# Side-chain swaps in a minibinder for phosphoenolpyruvate--glycerone phosphotransferase

The target was phosphoenolpyruvate--glycerone phosphotransferase from Bacilli.

Target sequence: MSDLGIVIVSHSKGIASGIGDLLAEVAKDVAITSVGGHEDGGIGTSFDQVQMVVDQNPKSHLLAFFDLGSARMNLEMVADFTDKELSIMQVPIVEGAYTAAALIQAGVDKEAILQQLSELEIKK

Starting binder: MSETERQIEELDDLSPSAERQIVEVRAREPGNRPEAEKLIRALREASAEFRAYLEAQLAAERS

In silico complex, binder last:
């Protein structure tokens, strides 16, 4: 398998785990870690939660997908501290993560995957 | 506009977009129907819960 893994960060535990389950159906060999919901039972994520799922993913290059700006901010902070290559994907979270997982599972090379994801980019 | 109002606006854009994305995945891959429907429920529940939290926060800011 490639050195690519997937990280999913959502404001909700149910959304994060649900996206992970959806991807696992088409991408059984892809390393996917997810986090959502605050450990206090609330909405959002903390820096520590995001750092944990980045560190727990066994791959050296991670494609990170998020739903809200607060999740992106935590990913950007973690990217400054991790030794891994963390690519934060500004794409629709479900469509982007599903596309990445399917392509990684199919053995598509990293450059082609990133090119296809760039076509989904959310412009602001 | 306050930060809480911006968060409500962001959530209102996210929820319909994410649901549409899930419907498209379900149509593309029928074997994913149970997971896609579970995710739609999770999305709807999370959106309602977060919106209620933000609306309460906004009301407190204006009281």
């Amino acid at each position: 398998m490639s050195d690519l893994g997937i990280v999913i960060v959502s404001h909700s535990k149910g959304i994060a785990s649900g996206i992970g389950d959806l991807l696992a159906e088409v991408a059984k060999d892809v390393a996917i870690t997810s986090v959502g919901g605050h450990e206090d039972g609330g909405i959002g994520t903390s820096f520590d939660q995001v750092q944990m799922v980045v560190d727990q993913n066994p791959k050296s290059h991670l494609l990170a997908f998020f739903d809200l700006g607060s999740a992106r901010m935590n990913l950007e902070m973690v990217a400054d501290f991790t030794d891994k290559e963390l690519s934060i994907m500004q794409v629709p979270i479900v469509e982007g993560a599903y596309t990445a997982a399917a392509l990684i599972q199919a053995g598509v090379d990293k450059e082609a995957i990133l090119q296809q994801l760039s076509e989904l980019e959310i412009k602001k | 506009m306050s930060e809480t109002e911006r968060q409500i606006e962001e959530l209102d854009d996210l929820s319909p977009s994410a649901e549409r994305q899930i419907v498209e995945v379900r149509a593309r891959e029928p074997g994913n129907r149970p997971e896609a429907e579970k995710l739609i429920r999770a999305l709807r529940e999370a959106s309602a819960e977060f919106r209620a939290y933000l609306e309460a926060q906004l009301a407190a800011e204006r009281s």

Every structure and binding outcome here was predicted by computation, and none was measured.

## Helix 2 and the loop before it

The first variant swapped Y to Q at position 53, in binder helix 2, where tyrosine had no steady contact with the target. The swap was predicted to favor complex formation, and this variant became the baseline, the design on which further swaps were made. Q53 only grazed target I43, so contacts hardly explain the gain.

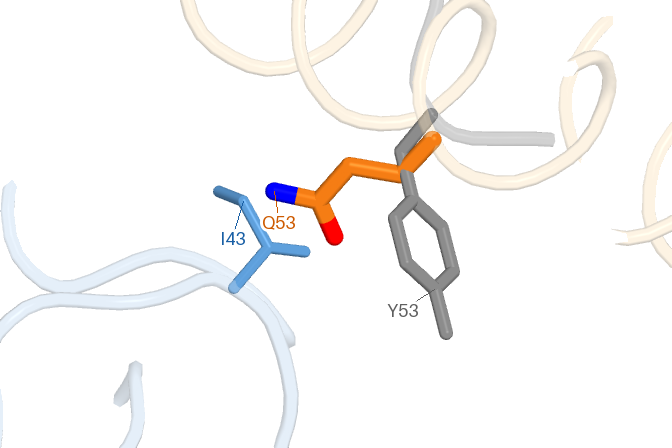
Y to Q at position 53 near target I43, with the old side chain gray, the new one orange and the target blue. These views use one predicted model apiece and draw its polar contacts as dashes; the text counts only contacts that most of the models share.

Next came L to A at position 43, a helix 2 leucine that just brushed target I15. Placed in the baseline, it shifted predicted binding sharply for the worse. The binder could no longer be positioned reliably, suggesting that this leucine supports the binder's own fold.

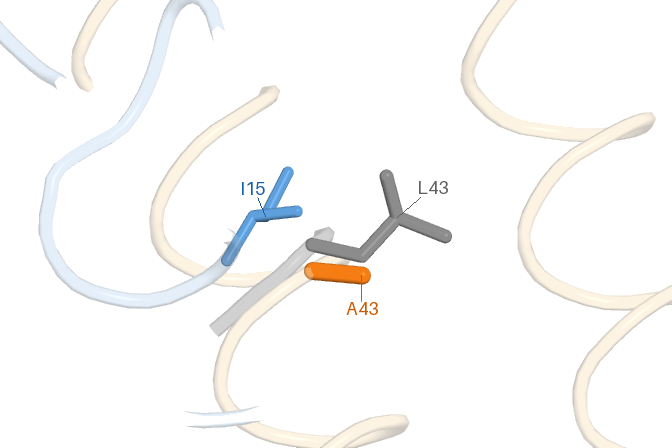
L to A at position 43, with target I15.

One variant paired E to P at loop position 29 with E to D at position 35 in helix 2. Binder E29 had rested on target V26, and binder E35 on target L22 and the like-charged E25. Following these swaps, the target was expected to be bound far worse than by the baseline. The binder shifted, P29 made no steady contact, and D35 kept a negative charge beside target E25. A stiffened loop or the shorter acid could be responsible.

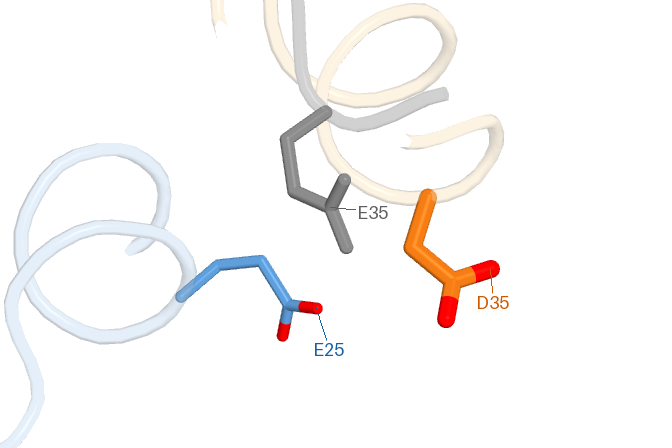
E to D at position 35 near target E25, with the old binder laid onto the new pose.

## The contact faces of both helices

I to L at position 22 came with F to Y at position 50. The helix 1 isoleucine had touched target V94, and the helix 2 phenylalanine target H11, I43 and L68. With both adopted, the binder was predicted to hold the target much more loosely. The new residues kept those partners, but binder Q21 lost target P92 and binder A42 lost target G14. Altered side-chain shape may have nudged the helices.

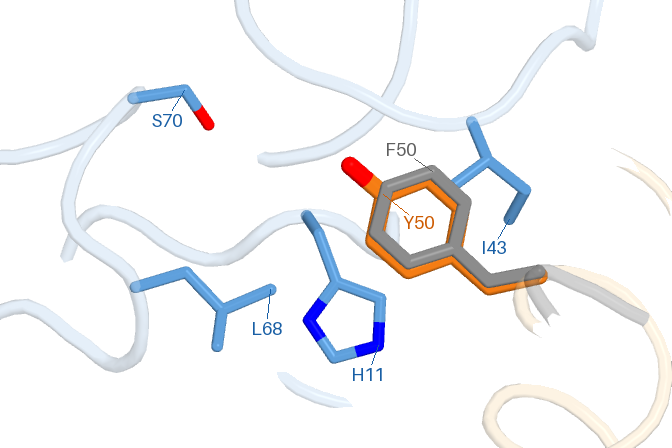
F to Y at position 50, with target H11, I43, L68 and S70.

In helix 2, E to K at position 35 accompanied L to V at position 39. The glutamate had sat against target L22 and E25, the leucine against target I15, G18 and I19. For this variant, expected binding was far weaker than the baseline's. K35 formed a salt bridge with target E25, while V39 touched target G18 and L22 but missed I15 and I19. Lost hydrophobic packing may have outweighed the charge pairing.

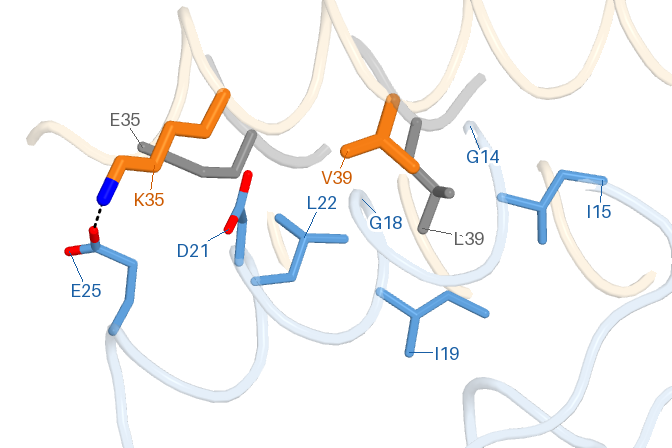
E to K at position 35 and L to V at position 39, with target I15, G18, I19, L22 and E25.

In helix 1, A to H at position 18 joined Q to M at position 21. The alanine had skimmed target V94, while the glutamine lay against target P92, V94 and E95 and hydrogen-bonded to the backbone of the latter two. The pair was predicted to strongly disfavor complex formation. Both new residues met target V94, and M21 also touched target E95 and Y98. Methionine cannot replace those hydrogen bonds, a plausible cost, though the bulkier histidine may also have interfered.

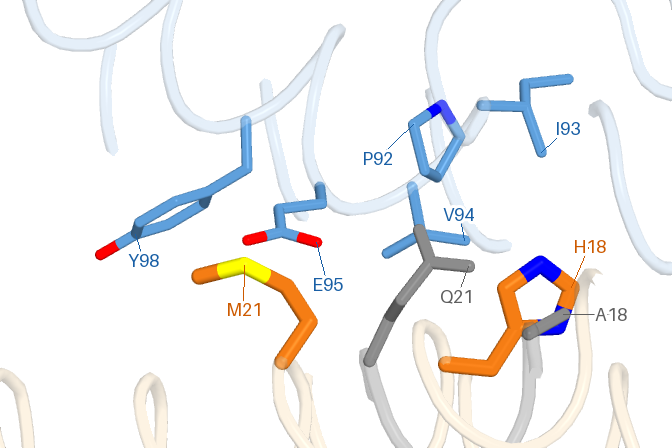
Q to M at position 21 and A to H at position 18, with target P92, V94, E95 and Y98.

## Around target H11, I43 and L22

Another variant combined E to V at position 49 with F to H at position 50. Both old residues had leaned on target I43, and the phenylalanine also on target H11 and L68. Introduced into the baseline, the swaps moved modelled binding in a very unfavorable direction. V49 scarcely reached target I43, and H50 kept target H11 and I43 but lost L68. A smaller, more polar ring probably suits that leucine poorly.

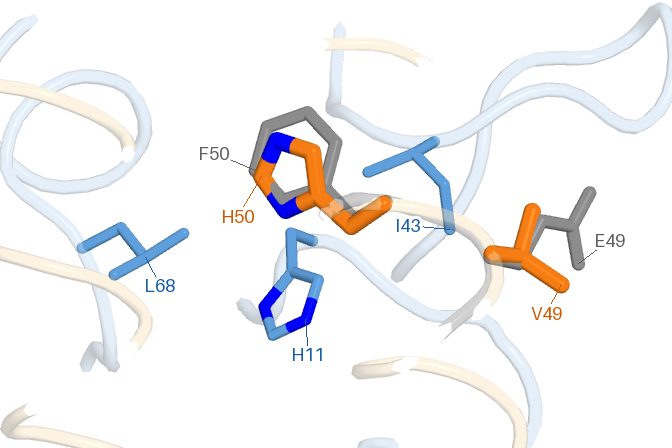
F to H at position 50 and E to V at position 49, with target H11, I43 and L68.

L to G at position 43 was then tried with F to A at position 50. The leucine had lightly touched target I15, and the ring had spanned target H11, I43 and L68. After these swaps, the target was predicted to be bound much less well than by the baseline. No reliable pose emerged, as with alanine at position 43. Removing hydrophobic bulk and adding a flexible glycine may have undermined helix 2.

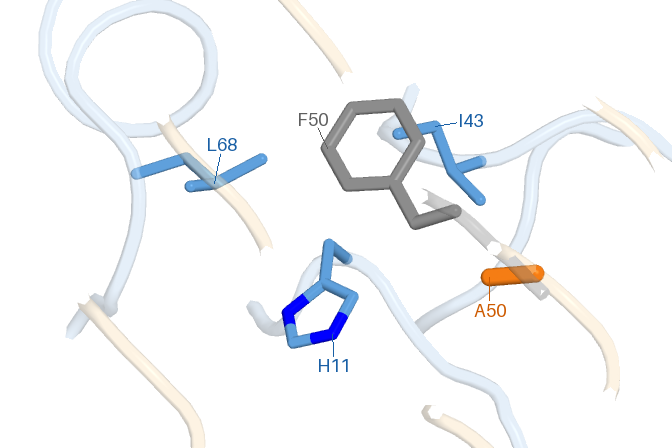
F to A at position 50, with target H11, I43 and L68.

V to L at position 25, in helix 1, arrived with E to P at position 35. The valine had contacted target L22 and Y98, the glutamate target L22 and E25. Once it carried both, the modelled binder gripped the target far more loosely. Binder L25 kept only target Y98, while P35 retained the glutamate's partners. Proline lacks the backbone hydrogen that helices rely on, making it a likely suspect.

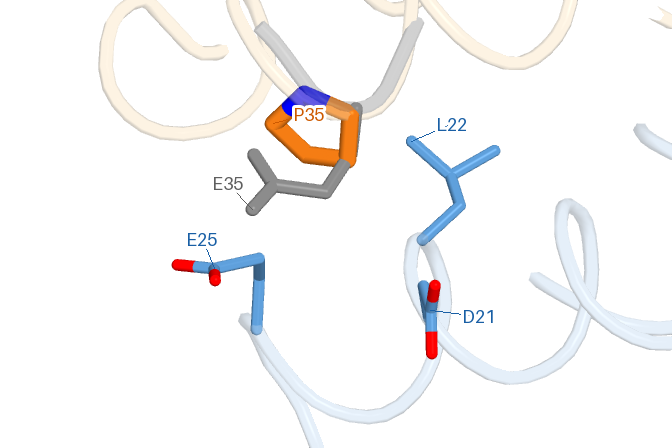
E to P at position 35, with target D21, L22 and E25.

The next pair was F to R at position 50 and Q to L at position 53. The phenylalanine had covered target H11, I43 and L68, and the glutamine had grazed target I43. Here, we'd expect binding much weaker than the baseline's. R50 kept target H11 and I43 but missed L68, and L53 found no steady partner. A flexible, charged chain may be a poor substitute for the ring, although neither swap was isolated.

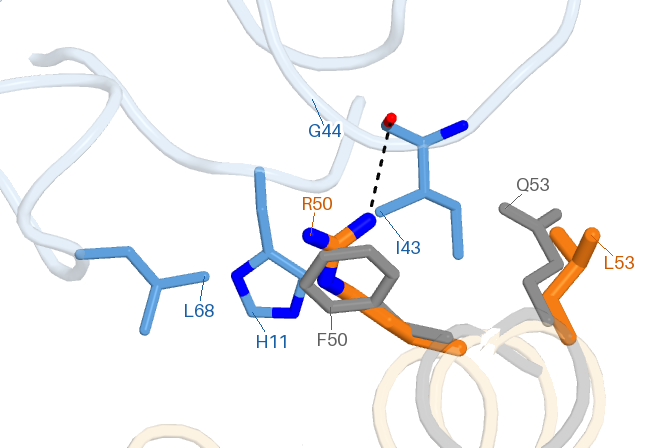
F to R at position 50 and Q to L at position 53, with target H11, I43, G44 and L68.

N to L at position 32, in helix 2, replaced an asparagine that touched target L22 and E25 and hydrogen-bonded to target Y98. The swap was predicted to leave complex formation about unaffected, and it was not kept. L32 lay against target L22, E25, V26 and Y98, so broader packing may have offset the lost hydrogen bond.

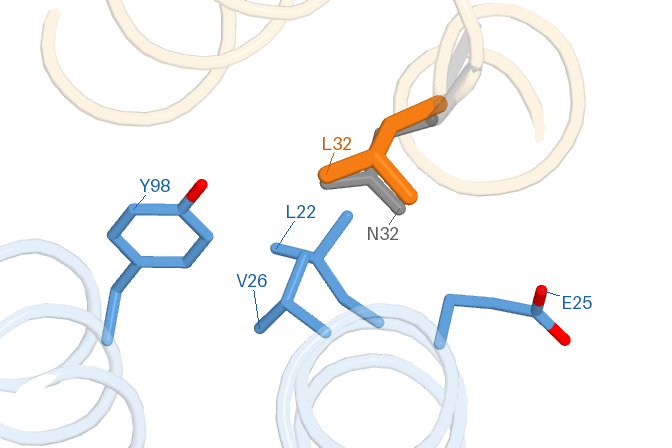
N to L at position 32, with target L22, E25, V26 and Y98.

## Helix 1 and the target loops

L to F at position 14 was combined with E to L at position 35. The helix 1 leucine had rested on target D67 and L68, the glutamate on target L22 and E25. Placed in the baseline, the pair shifted predicted binding very favorably, and both swaps were carried forward. F14 added target H11 and I93 to the old contacts, while L35 lay along target D21, L22 and E25. The ring probably filled space between target loops, and the leucine probably relieved repulsion between acids. Either could account for much of the gain.

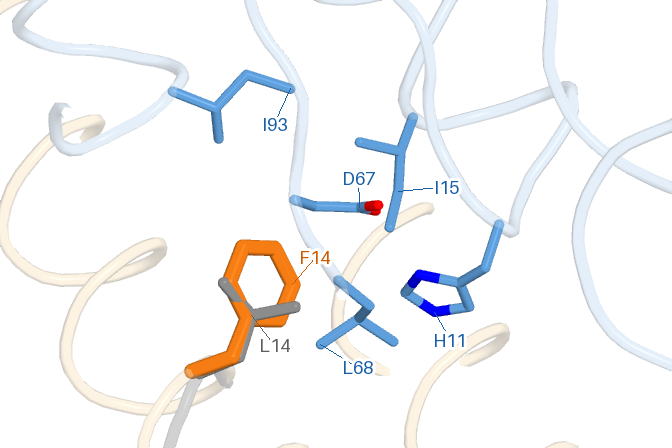
L to F at position 14, with target H11, I15, D67, L68 and I93.

On this new baseline came F to L at position 14 and Q to L at position 53. The ring had touched target H11, D67, L68 and I93, and the glutamine had brushed target I43. Following the swaps, the target was expected to be bound worse than by the baseline. L14 kept only target D67 and L68, and L53 had no lasting contact. That fits a useful role for the ring, though position 53 may have contributed.

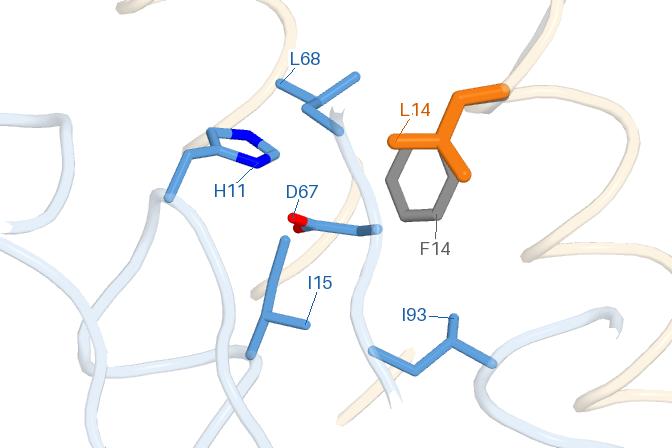
F to L at position 14, with target H11, I15, D67, L68 and I93.

Q to Y at position 21 went in with F to S at position 50. The glutamine had hydrogen-bonded to the backbone of target V94 and E95, and the phenylalanine had met target H11, I43 and L68. So changed, the binder was predicted to bind far more loosely. Y21 touched target V94 and E95 without those bonds, while S50 hydrogen-bonded to target H11 but lost target L68. The new bond apparently could not compensate.

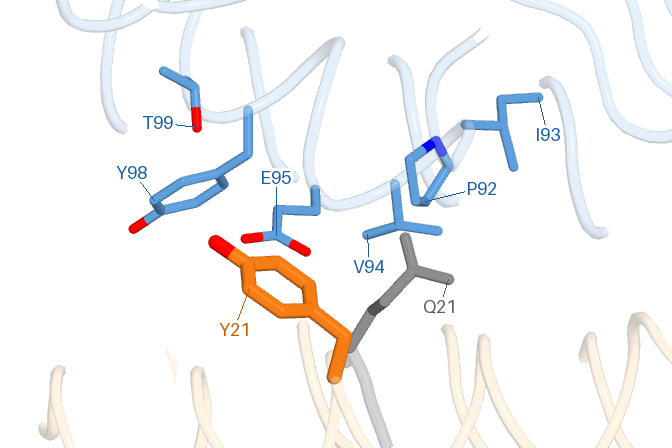
Q to Y at position 21, with target P92, V94, E95 and Y98.

Within helix 1, L to H at position 11 accompanied F to I at position 14. The leucine had skimmed target H11, and the ring had reached target H11, D67, L68 and I93. For this variant, we'd expect binding far weaker than the baseline's. The new histidine only brushed target H11 and L68, and binder I14 lost target H11 and I93. Isoleucine probably lacked the ring's reach, and histidine may have disturbed the binder's own packing.

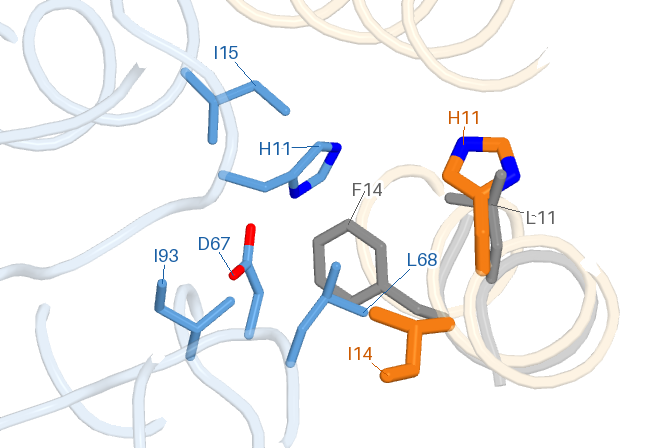
F to I at position 14 and L to H at position 11, with target H11, D67, L68 and I93.

## Around target L22 and Y98

A to I at position 36 was paired with Q to W at position 57, both in helix 2. The alanine had just reached target L22, and the glutamine had no steady partner. The combination was predicted to heavily disfavor complex formation. I36 pressed against target L22, binder V25 lost that contact, and W57 made no lasting one. Crowding near target L22 is a possible cause.

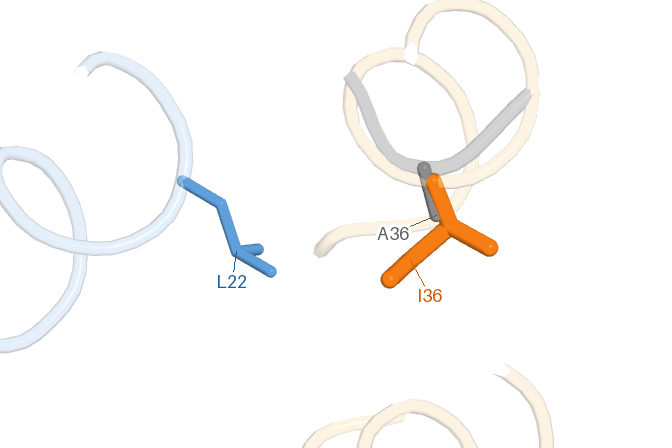
A to I at position 36, with target L22.

N to L at position 32 was then combined with F to Y at position 50. In this baseline the asparagine rested only on target L22, and the phenylalanine on target H11, I43 and L68. Added to the baseline, the pair shifted predicted binding favorably, and both were kept. L32 spread across target L22, E25, V26 and Y98, while Y50 preserved the ring's contacts. Leucine here had been neutral earlier, and tyrosine had been in a losing pair. Perhaps leucine offered more beside binder L35, but neither swap can take sole credit.

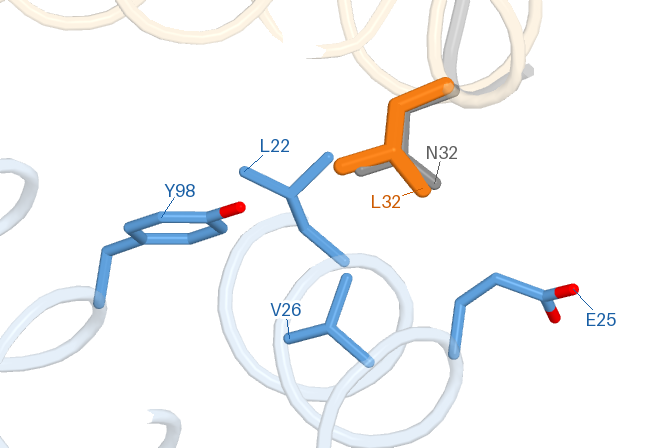
N to L at position 32, with target L22, E25, V26 and Y98.

V to L at position 25 was tried alone, replacing a valine that touched target L22 and Y98. After this swap, the target was expected to be bound about as well as by the baseline, so valine stayed. The leucine kept both partners, while binder E29 gained a hydrogen bond to target Y98 and binder K38 a salt bridge to target D21, without clear benefit. This tolerance hints that proline caused the earlier loss involving this swap.

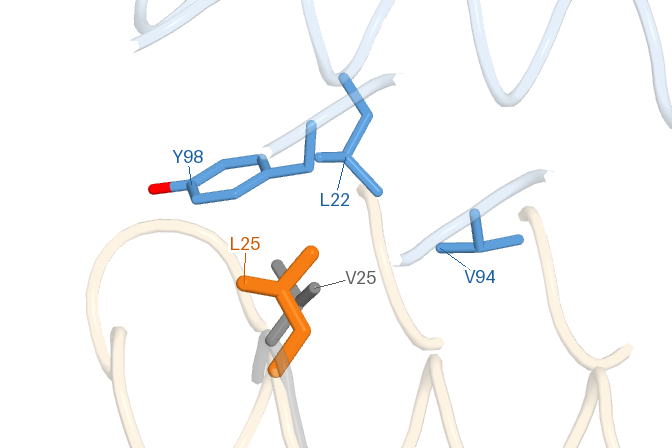
V to L at position 25, with target L22, V94 and Y98.

## The whole interface

The best design carried F14, L32, L35, Y50 and Q53, and was predicted to bind far better than the start, with a confidently modelled interface.

Final binder: MSETERQIEELDDFSPSAERQIVEVRAREPGLRPLAEKLIRALREASAEYRAQLEAQLAAERS

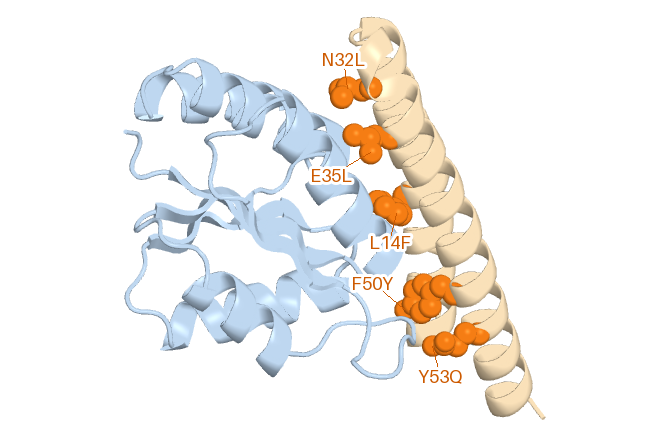
The final complex, with the target pale blue, the binder pale orange and side chains that differ from the start as orange spheres.

The predictions favor aromatic rings at binder positions 14 and 50, against the target loops bearing H11 and L68. They favor glutamine at position 21, hydrogen-bonded to the backbone of target V94 and E95. Along the target helix from I15 to V26, they favor aliphatic binder residues: valine or leucine at position 25, and leucines at 32, 35 and 39. Most of these preferences rest on paired swaps, whereas single swaps support binder L43 and Q53.

The predictions argue against shrinking binder L43 and, less directly, against smaller or charged residues at position 50, an acid or proline at 35, extra bulk at 36, and giving up the hydrogen bonds at 21.